Reading an antibody interface on the Consotaella virulence factor

How does an antibody hold a protein patch that carries both charges, often side by side? That is the chemical problem posed by this target, a virulence factor from Consotaella, whose sequence here may be a single domain. One strand presents the basic residues R21, R25 and R28 close to the acidic E30, with the acids E5 and E7 on strands nearby. Greasy surface from L9, L29, W55 and F57 lies among them, and helices add D40, S43, S44, Q68 and E72. A binder has to match charge with opposite charge while still covering the nonpolar parts.

Target sequence: MPTVEIEVLFWRDIPAAVTVRTPDRSTRLEMPIRFAEAIDAVSSRFTADSVSQAWRFATAQIETEDPQDAAENAVRQLDKSYGPARLNALIANDGNAV

The binder is an antibody Fv, a heavy-chain and a light-chain variable domain, each numbered sequentially from its own first residue.

Starting binder sequence: VH: EVQLVESGGGLVQPGGSLRLSCAASGFTLDVRGSHWVRQAPGKGLEWVAEFETNSGKTYYADSVKGRFTISADTSKNTAYLQMNSLRAEDTAVYYCARIPFPYPRLLFANALAYWGQGTLVTVSS VL: DIQMTQSPSSLSASVGDRVTITCRASQSINSYLAWYQQKPGKAPKLLIYSTSSLQSGVPSRFSGSRSGTDFTLTISSLQPEDFATYYCQQYYSTPWTFGQGTKVEIK

Structure prediction before any mutation:
Amino acid sequence: MPTVEIEVLFWRDIPAAVTVRTPDRSTRLEMPIRFAEAIDAVSSRFTADSVSQAWRFATAQIETEDPQDAAENAVRQLDKSYGPARLNALIANDGNAV
Amino acid sequence: EVQLVESGGGLVQPGGSLRLSCAASGFTLDVRGSHWVRQAPGKGLEWVAEFETNSGKTYYADSVKGRFTISADTSKNTAYLQMNSLRAEDTAVYYCARIPFPYPRLLFANALAYWGQGTLVTVSS
Amino acid sequence: DIQMTQSPSSLSASVGDRVTITCRASQSINSYLAWYQQKPGKAPKLLIYSTSSLQSGVPSRFSGSRSGTDFTLTISSLQPEDFATYYCQQYYSTPWTFGQGTKVEIK
Repeated sequence: MPTVEIEVLFWRDIPAAVTVRTPDRSTRLEMPIRFAEAIDAVSSRFTADSVSQAWRFATAQIETEDPQDAAENAVRQLDKSYGPARLNALIANDGNAV
Repeated sequence: EVQLVESGGGLVQPGGSLRLSCAASGFTLDVRGSHWVRQAPGKGLEWVAEFETNSGKTYYADSVKGRFTISADTSKNTAYLQMNSLRAEDTAVYYCARIPFPYPRLLFANALAYWGQGTLVTVSS
Repeated sequence: DIQMTQSPSSLSASVGDRVTITCRASQSINSYLAWYQQKPGKAPKLLIYSTSSLQSGVPSRFSGSRSGTDFTLTISSLQPEDFATYYCQQYYSTPWTFGQGTKVEIK
């Protein structure tokens, strides 16, 4: 009954990557490329220091027998939650949620 | 420009210890992690260890687990590999490598884009 | 651990040849596969990441593709500077693992 850590990397409020960790392993997935494109579109308007300071992590603990599947599922759920309209709203608001 | 410089290699007897350093310089620091990869003479590449900067977590290849310890000092922009209980099969060139800071086209790729030139460790009587 | 089986171990080719190198993962690694080029006495150089994305500064004669757990590096027209050893590497899950390498030699 292993406990795993799920970590989501955000640039401001735009998700970029998911990492799932057990004591022995780390599985790391990227969000679909439209998220990287969104971050690039916003971040190009800001200074390098401002861009580098905008990264943040959010973590949660879950129990799973399949950490790699959990990472894949987290990416799918984030992708679904951040549909085109939500992502466009984030782009329009400098990467921040309203 | 990002540069990685390894140091600390040399000749050591079996059972001995060495500490390798990897100093990074440049405007961008990798928040995703520091890696060591080794290559025995005439052989292929073997991933050795990772230190995840944000979590402080570490991961190791089975061949070195329990004997090697990776660490980092973010204030000095330097990663370390402490190698204990060295064996002849640990003889290799040791490279440090890093994932680019996520910007631009490699923004979220975890591939090793930055490599040092390596430091030779020879474990021999 | 995820095993990467690379083939062939070596090949001989002439300038202008189309060269294909394959790499098979022992389980799904999604698209998290990189290709590296290494010349004697030098550090590896990243060529391709995410299966098919070219690293900045890499010539377009290099390409990567995937079918399931089988990955392919292709050099469409081999140049003199392409004689080197090539490695695939998965970065999906730790421990990260490399293929055994493919040495591309002048015929």

Structures and outcomes alike are computed by a prediction model; nobody has measured binding. Each round tests one or more replacements on the reference, meaning the best design so far, and only a version predicted to be better takes its place.

Do heavy-chain E52Y and S55Y, together with light-chain Y32F, confer improved recognition of the target? In the reference, heavy-chain E52 forms salt bridges with the target's R21 and R28 and hydrogen-bonds to S26. Heavy-chain S55 only grazes R21. Light-chain Y32 packs against L29 and E30, and its side chain hydrogen-bonds to the backbone of E30.
Result: No, recognition is predicted to worsen, by a large margin. The reference stays. Heavy-chain Y52 now packs against F57, Y55 makes only slight contact there, and light-chain F32 keeps its packing but loses the hydrogen bond. The whole pose shifts. A likely contributor is the loss of E52's negative charge between two arginines, though three replacements share the result.

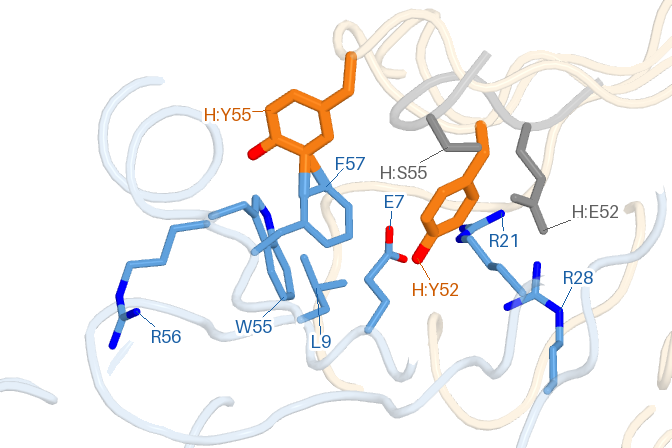
Close-up of heavy-chain E52Y and S55Y, with the old side chains gray, the new ones orange and the target's residues, including E7, R21, R28 and F57, blue. Only one of the repeated predictions is pictured each time, with dashes for its possible hydrogen bonds; the description keeps to bonds found in a majority of the models.

Would heavy-chain N54K and F101W, with light-chain Y92H, help or hurt the interaction with the target? Heavy-chain N54 hydrogen-bonds to E7 and packs on F57, while F101 packs on S52 and W55. Light-chain Y92 covers T27, L29 and Q68, hydrogen-bonds to E72, and pairs backbone to backbone with R28.
Result: Hurt, and badly, according to the model. The reference stays. Heavy-chain K54 keeps F57 but not the bond to E7, and W101 holds the same neighbors as before. Light-chain H92 retains only the backbone pairing. Histidine is smaller and more polar than tyrosine, which may explain the lost packing, but the round cannot say which replacement costs most.

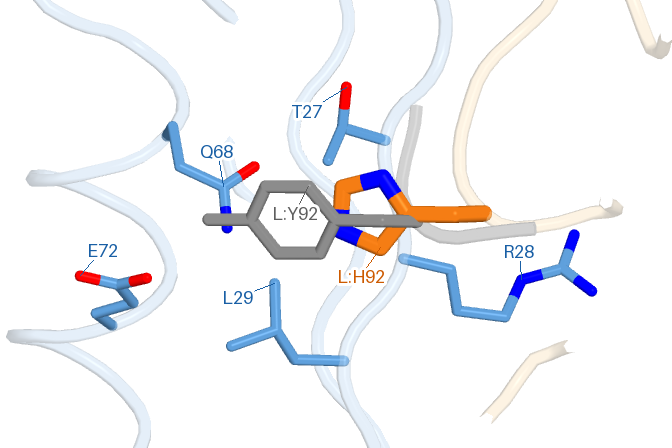
Close-up of light-chain Y92H beside the target's T27, R28, L29, Q68 and E72.

Choose one label for heavy-chain P102Q and N110D with light-chain Y91N: beneficial, detrimental, or neutral. Heavy-chain P102 packs on W55, and N110 lies loosely by R28 and E30. Light-chain Y91 has no lasting contact with the target.
Result: Detrimental, with a large predicted loss. The reference stays. Heavy-chain D110 does gain a salt bridge with R28, but heavy-chain E52 loses its own bridge to that arginine, along with its hydrogen bond to S26. Heavy-chain Q102 and light-chain N91 hold nothing steadily. Perhaps the new acid competes with E52 for R28, so that an added salt bridge brings no net benefit.

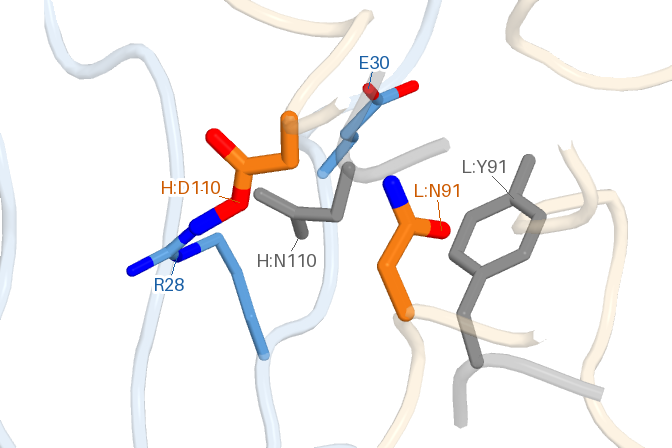
Close-up of heavy-chain N110D and light-chain Y91N, with the target's R28 and E30.

If it isn't too much trouble, could you let me know whether light-chain S50G is likely to hurt the interaction with the target? Light-chain S50 sits at the edge of the interface, in slight contact with E30.
Result: Yes, it likely hurts it; the predicted loss is plain. The reference stays. G50 has no steady contact, and the pose shifts: heavy-chain N54 loses its hydrogen bond to E7, while heavy-chain K57 and R105 gain salt bridges with E5 and D40. So small a local contact hardly explains the result. Glycine's extra flexibility may unsettle the loop, but that is only an inference.

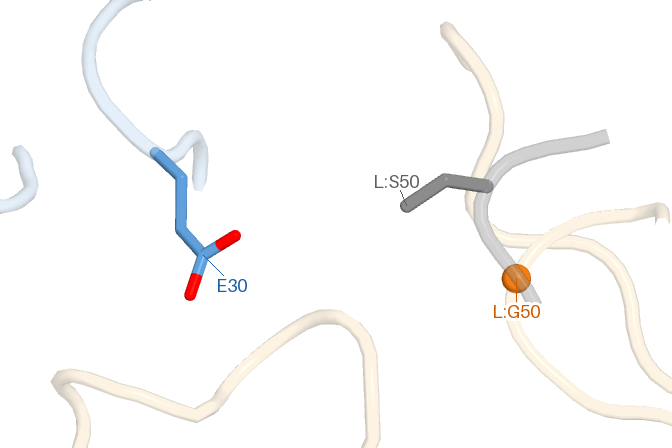
Close-up of light-chain S50G near the target's E30.

When comparing with the reference, could you kindly tell me if the version with heavy-chain F101L and light-chain Y32N and P95H is predicted to have improved binding to the target? Heavy-chain F101 packs on S52 and W55. Light-chain Y32 packs on L29 and E30 and hydrogen-bonds to the backbone of E30, and P95 lies lightly against R25.
Result: No, binding is predicted to decline sharply. The reference stays. The model does not settle on a trustworthy placement for this version, so there are no new contacts to interpret and no sound way to choose among the three replacements.

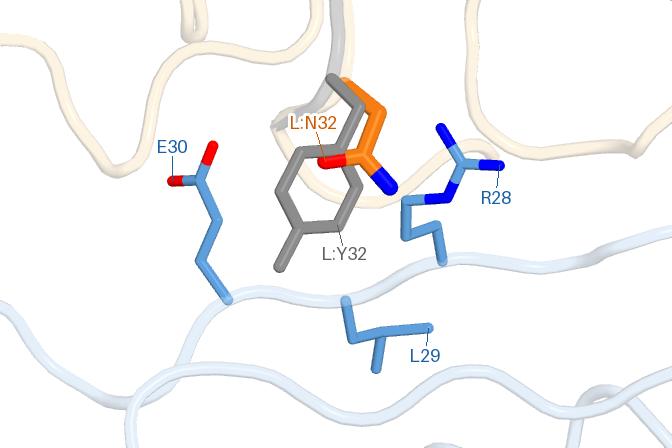
Close-up of light-chain Y32N, with the variant laid onto the earlier design's pose, near the target's R28, L29 and E30.

Do heavy-chain K57F and P102Y, with light-chain Y92W, confer improved recognition of the target? Heavy-chain K57 merely brushes R21, and P102 packs on W55. Light-chain Y92 has the packing on T27, L29 and Q68, the bond to E72 and the backbone pairing with R28 described earlier.
Result: No, recognition is predicted to worsen, by a plain margin. The reference stays. The binder's new F57 packs on the target's R21 and P23, and Y102 still covers W55. Light-chain W92 spreads onto E72 and hydrogen-bonds to Q68, but the backbone pairing with R28 is gone. More aromatic surface evidently does not ensure a better prediction here, and the three changes cannot be separated.

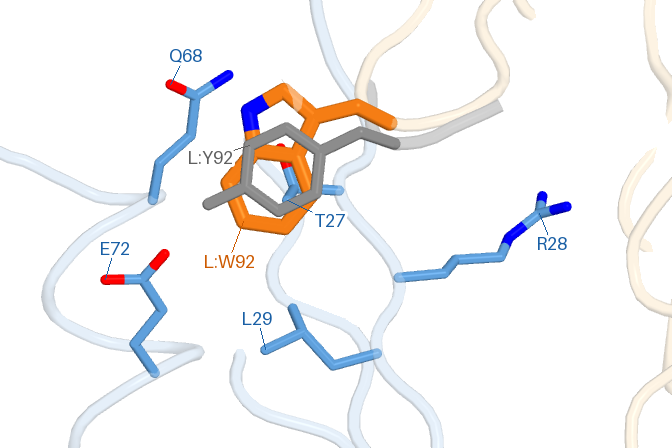
Close-up of light-chain Y92W beside the target's T27, R28, L29, Q68 and E72.

Would heavy-chain N54S help or hurt the interaction with the target? N54 hydrogen-bonds to E7 and packs on F57.
Result: Neither, really; the model rates the two about the same. The reference keeps N54. S54 still hydrogen-bonds to E7 and packs on F57, and it adds a hydrogen bond to R21. One small polar side chain probably stands in for another, although the extra bond brings no visible predicted gain.

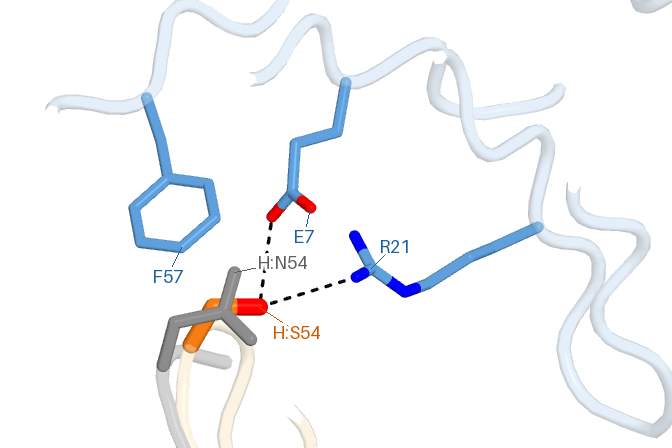
Close-up of heavy-chain N54S with the target's E7, R21 and F57.

Choose one label for light-chain Y92W, now made alone: beneficial, detrimental, or neutral. Y92 starts from the same contacts with T27, R28, L29, Q68 and E72.
Result: Detrimental, a plain predicted loss. The reference stays. W92 keeps the packing and the backbone pairing with R28, and it packs on E72 instead of hydrogen-bonding to it. Light-chain S93 also loses its hydrogen bond to Q68. Tryptophan's bulk may crowd this spot, and here the replacement stands alone, so the loss belongs to it.

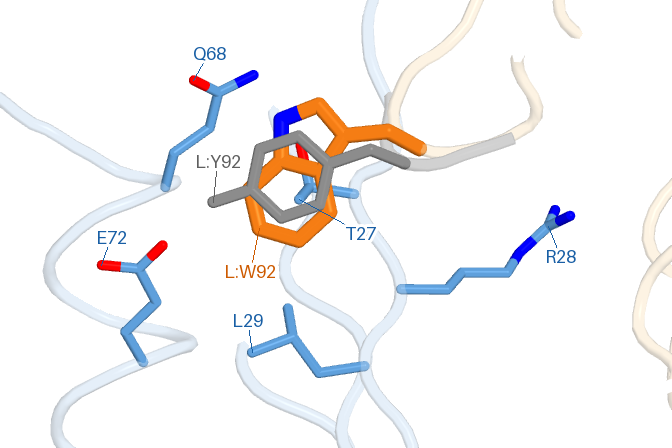
Close-up of light-chain Y92W, made alone, with the target's T27, R28, L29, Q68 and E72.

If it isn't too much trouble, could you let me know whether light-chain S93T is likely to hurt the interaction with the target? S93 hydrogen-bonds to T27 and Q68.
Result: No, it should actually help; the model ranks it better. S93T is carried forward into the reference. T93 keeps the hydrogen bond to T27 but not the one to Q68, so the count of bonds does not explain the gain. Threonine's extra methyl group may offer useful nonpolar surface, though this is a tentative reading.

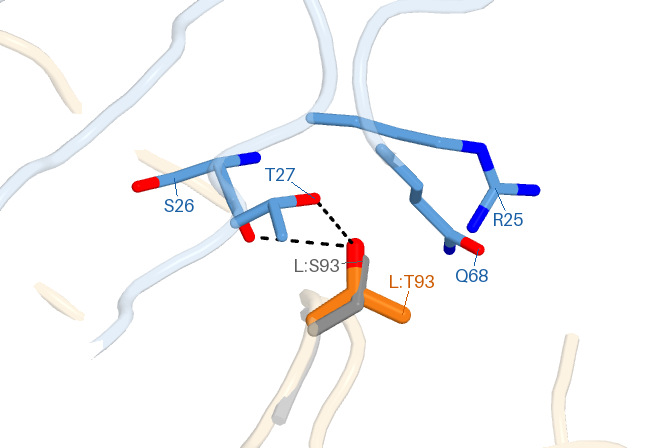
Close-up of light-chain S93T near the target's R25, S26, T27 and Q68.

When comparing with the reference, could you kindly tell me if the version with heavy-chain P104Y and F108I and light-chain Y92F is predicted to have improved binding to the target? Heavy-chain P104 lies loosely by D40 and S43, while F108 packs on L9, A16, A17 and W55. Light-chain Y92 has its usual packing, its bond to E72 and its backbone pairing.
Result: No, binding is predicted to decline sharply. The reference stays, with S93T. Heavy-chain I108 reaches only A16 and A36, and Y104 just touches D40. Light-chain F92 keeps everything except the bond to E72. Isoleucine is smaller than phenylalanine and lacks its ring, which may leave greasy surface uncovered, but the blame stays shared.

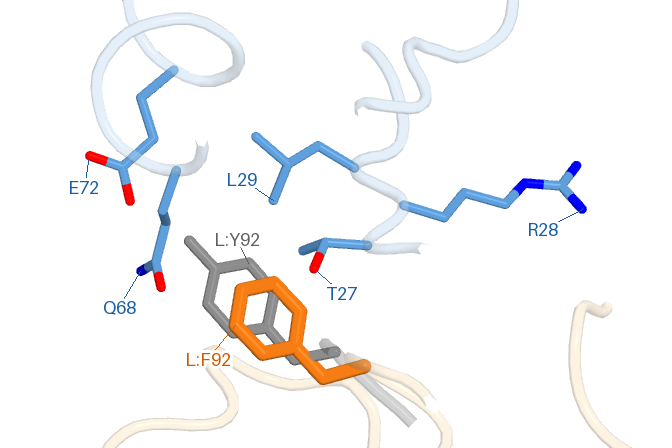
Close-up of light-chain Y92F with the target's T27, R28, L29, Q68 and E72.

Do heavy-chain E52F and Y59R, with light-chain Y91S, confer improved recognition of the target? Heavy-chain E52 bridges R21 and R28 and hydrogen-bonds to S26, and Y59 packs on D24, R25 and S26. Light-chain Y91 is in faint contact with E30.
Result: No, recognition is predicted to worsen, by a large margin. The reference stays. Heavy-chain F52 only packs on R28. Heavy-chain R59 hydrogen-bonds to S26 and to the backbone of T22 but sits near R21, which has the same charge. Light-chain S91 holds nothing steadily. Removing an acid and adding a base beside arginines is probably unfavorable, though the round does not weigh the parts separately.

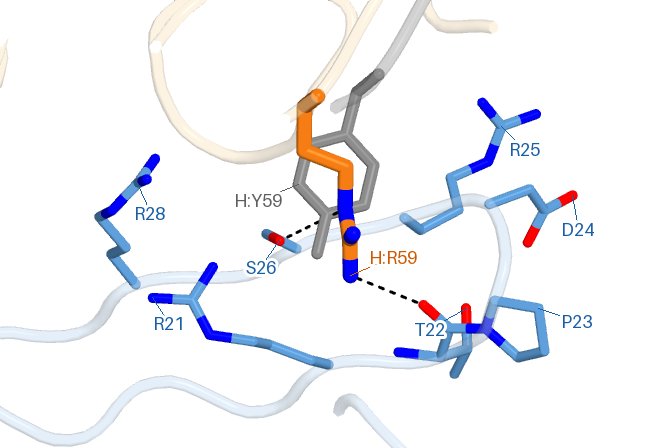
Close-up of heavy-chain Y59R among target residues including R21, T22, D24, R25 and S26.

Would heavy-chain F101R help or hurt the interaction with the target? In the current reference, F101 no longer has a steady contact with the target.
Result: Neither, really; the predicted difference is negligible. The reference keeps F101. R101 comes only lightly against S52, while the backbone of heavy-chain P102 gains a hydrogen bond to W55. A side chain that holds little can probably be exchanged at little cost.

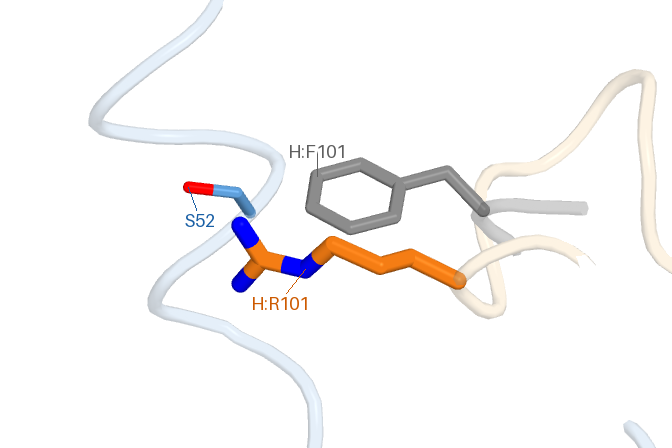
Close-up of heavy-chain F101R near the target's S52.

Choose one label for heavy-chain P102E, P104R and L107F: beneficial, detrimental, or neutral. P102 packs on W55, P104 lies loosely by D40 and S43, and L107 has no steady contact.
Result: Beneficial; the model ranks the trio better. All three are carried forward, joining S93T in the reference. E102 gives up W55, R104 lies lightly near D40, S43, S44 and V51, and F107 just reaches E30. Elsewhere, heavy-chain K65 gains a salt bridge with D24, and light-chain Q27 a hydrogen bond to Q68. A positive R104 near the negative D40 may help, but the direct contacts are slight and no single replacement can claim the gain.

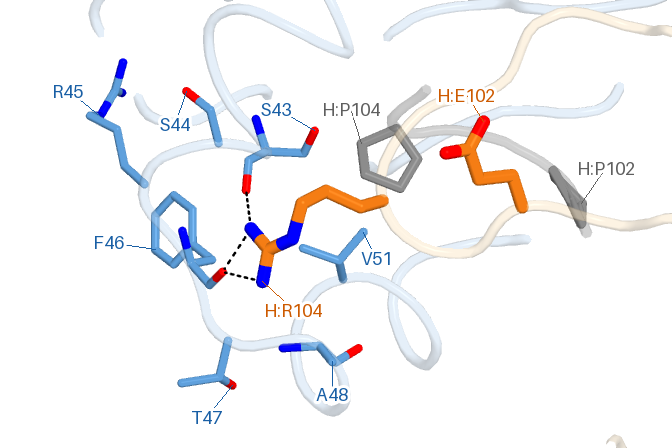
Close-up of heavy-chain P104R and P102E with target residues including S43, S44, A48 and V51.

If it isn't too much trouble, could you let me know whether heavy-chain R104L, with light-chain Y32H and T94N, is likely to hurt the interaction with the target? Heavy-chain R104 has the light contacts just described. Light-chain Y32 packs on L29 and hydrogen-bonds to the backbone of E30. T94 hydrogen-bonds to S26 through both backbone and side chain, and to R25 through its backbone.
Result: Yes, it likely hurts it, and the predicted loss is severe. The reference stays, with R104. Heavy-chain L104 packs more firmly, on I39 and V51, and light-chain H32 and N94 keep their main bonds. Yet heavy-chain K65 loses its bridge to D24, and Y59 its hydrogen bond to R21. Leucine cannot offer arginine's charge near D40, but the local contacts do not account for so large a drop.

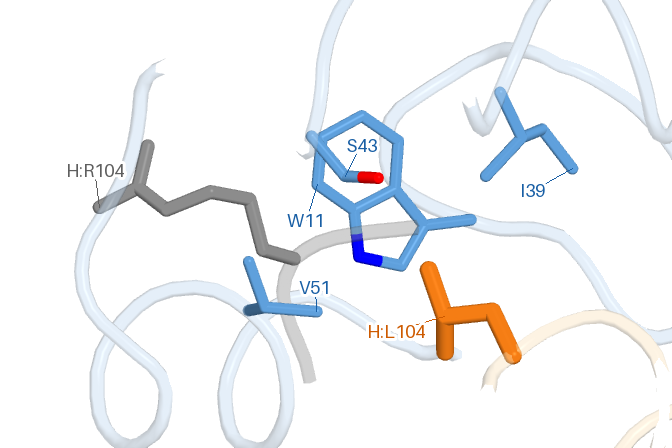
Close-up of heavy-chain R104L, with the old binder laid onto the new pose, near the target's W11, I39, S43 and V51.

When comparing with the reference, could you kindly tell me if the light-chain Y92L version is predicted to have improved binding to the target? Y92 still packs on T27, L29 and Q68, hydrogen-bonds to E72 and pairs with the backbone of R28.
Result: No, binding is predicted to be on a par. The reference keeps Y92. L92 retains the packing and the backbone pairing and loses only the bond to E72 at this position. Leucine is nonpolar too, which probably preserves most of what matters here.

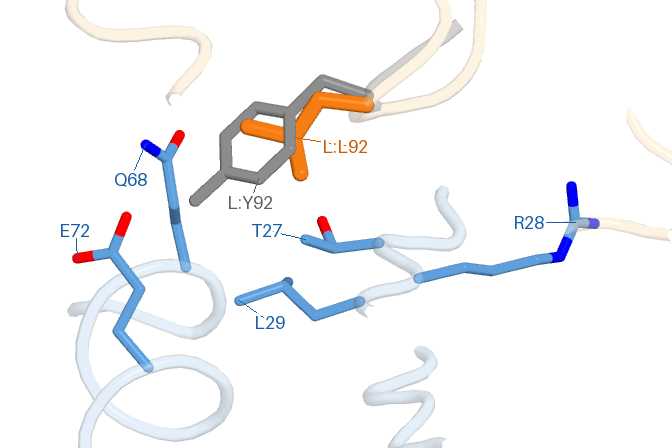
Close-up of light-chain Y92L beside the target's T27, R28, L29, Q68 and E72.

Do heavy-chain S55T, F101R and L106G confer improved recognition of the target? S55 touches R21 slightly, F101 has no steady contact, and L106 packs on W55.
Result: No, recognition is predicted to worsen, by a plain margin. The reference stays. T55 makes slight contact with E7 and R21, R101 holds nothing, and G106 only skims E30. Heavy-chain R105 also loses its salt bridge with D40. Glycine has no side chain to cover W55, a plausible part of the loss, though the replacements came together.

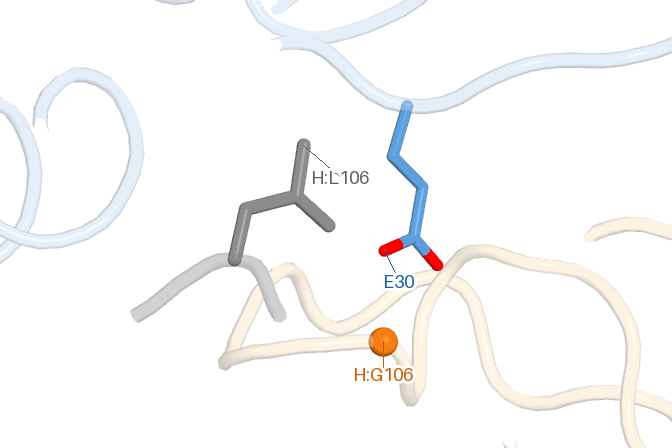
Close-up of heavy-chain L106G, with the old binder laid onto the new pose, near the target's E30.

Which design stands as the overall best? It is the starting binder with light-chain S93T and heavy-chain P102E, P104R and L107F, and it is predicted to be far better than the start.

Final binder sequence: VH: EVQLVESGGGLVQPGGSLRLSCAASGFTLDVRGSHWVRQAPGKGLEWVAEFETNSGKTYYADSVKGRFTISADTSKNTAYLQMNSLRAEDTAVYYCARIPFEYRRLFFANALAYWGQGTLVTVSS VL: DIQMTQSPSSLSASVGDRVTITCRASQSINSYLAWYQQKPGKAPKLLIYSTSSLQSGVPSRFSGSRSGTDFTLTISSLQPEDFATYYCQQYYTTPWTFGQGTKVEIK

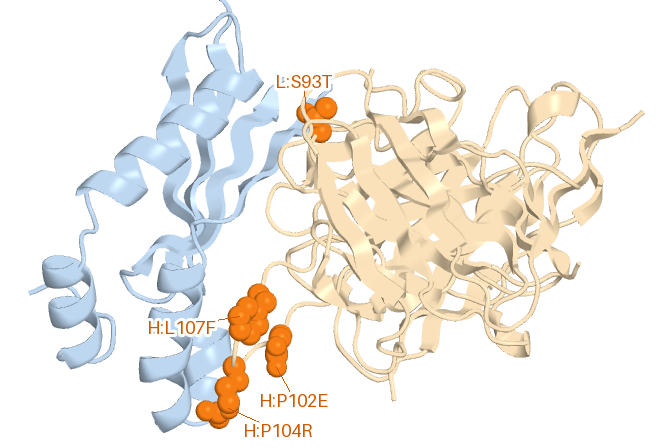
The whole final complex, with the target pale blue, the binder pale orange, and the side chains that differ from the start shown as orange spheres.

What, then, does this target want from a binder? Above all, the predictions favor acids facing its arginines. Heavy-chain E50 bridges R28, and E52 bridges both R21 and R28; both versions that put an aromatic residue at 52 fall far behind, albeit alongside other changes. Adding another acid is no sure gain, as N110D suggests, and a base at heavy-chain 59 looks risky beside R21. Near the target's acids the preference reverses: heavy-chain R105 pairs with D40 and K65 with D24, and R104 belongs to the trio that gains.

Heavy-chain 54 suits a small polar side chain facing E7, with asparagine and serine about equal. Greasy side chains at heavy-chain 106 and 108 cover W55, L9 and A16, and smaller substitutes there appear only in losing combinations. Heavy-chain 101 tolerates arginine when changed alone.

On the light chain, position 92 wants nonpolar surface of moderate size over T27 and L29. Leucine matches tyrosine, tryptophan alone is worse, and the bond to E72 seems dispensable. Threonine is favored at 93, and glycine is best avoided at 50. Tyrosine at 32 is the cautious choice, since every version that replaces it does far worse, though never as a lone change. Throughout, a new contact is weak evidence by itself: several versions gain contacts and are still predicted to bind less well.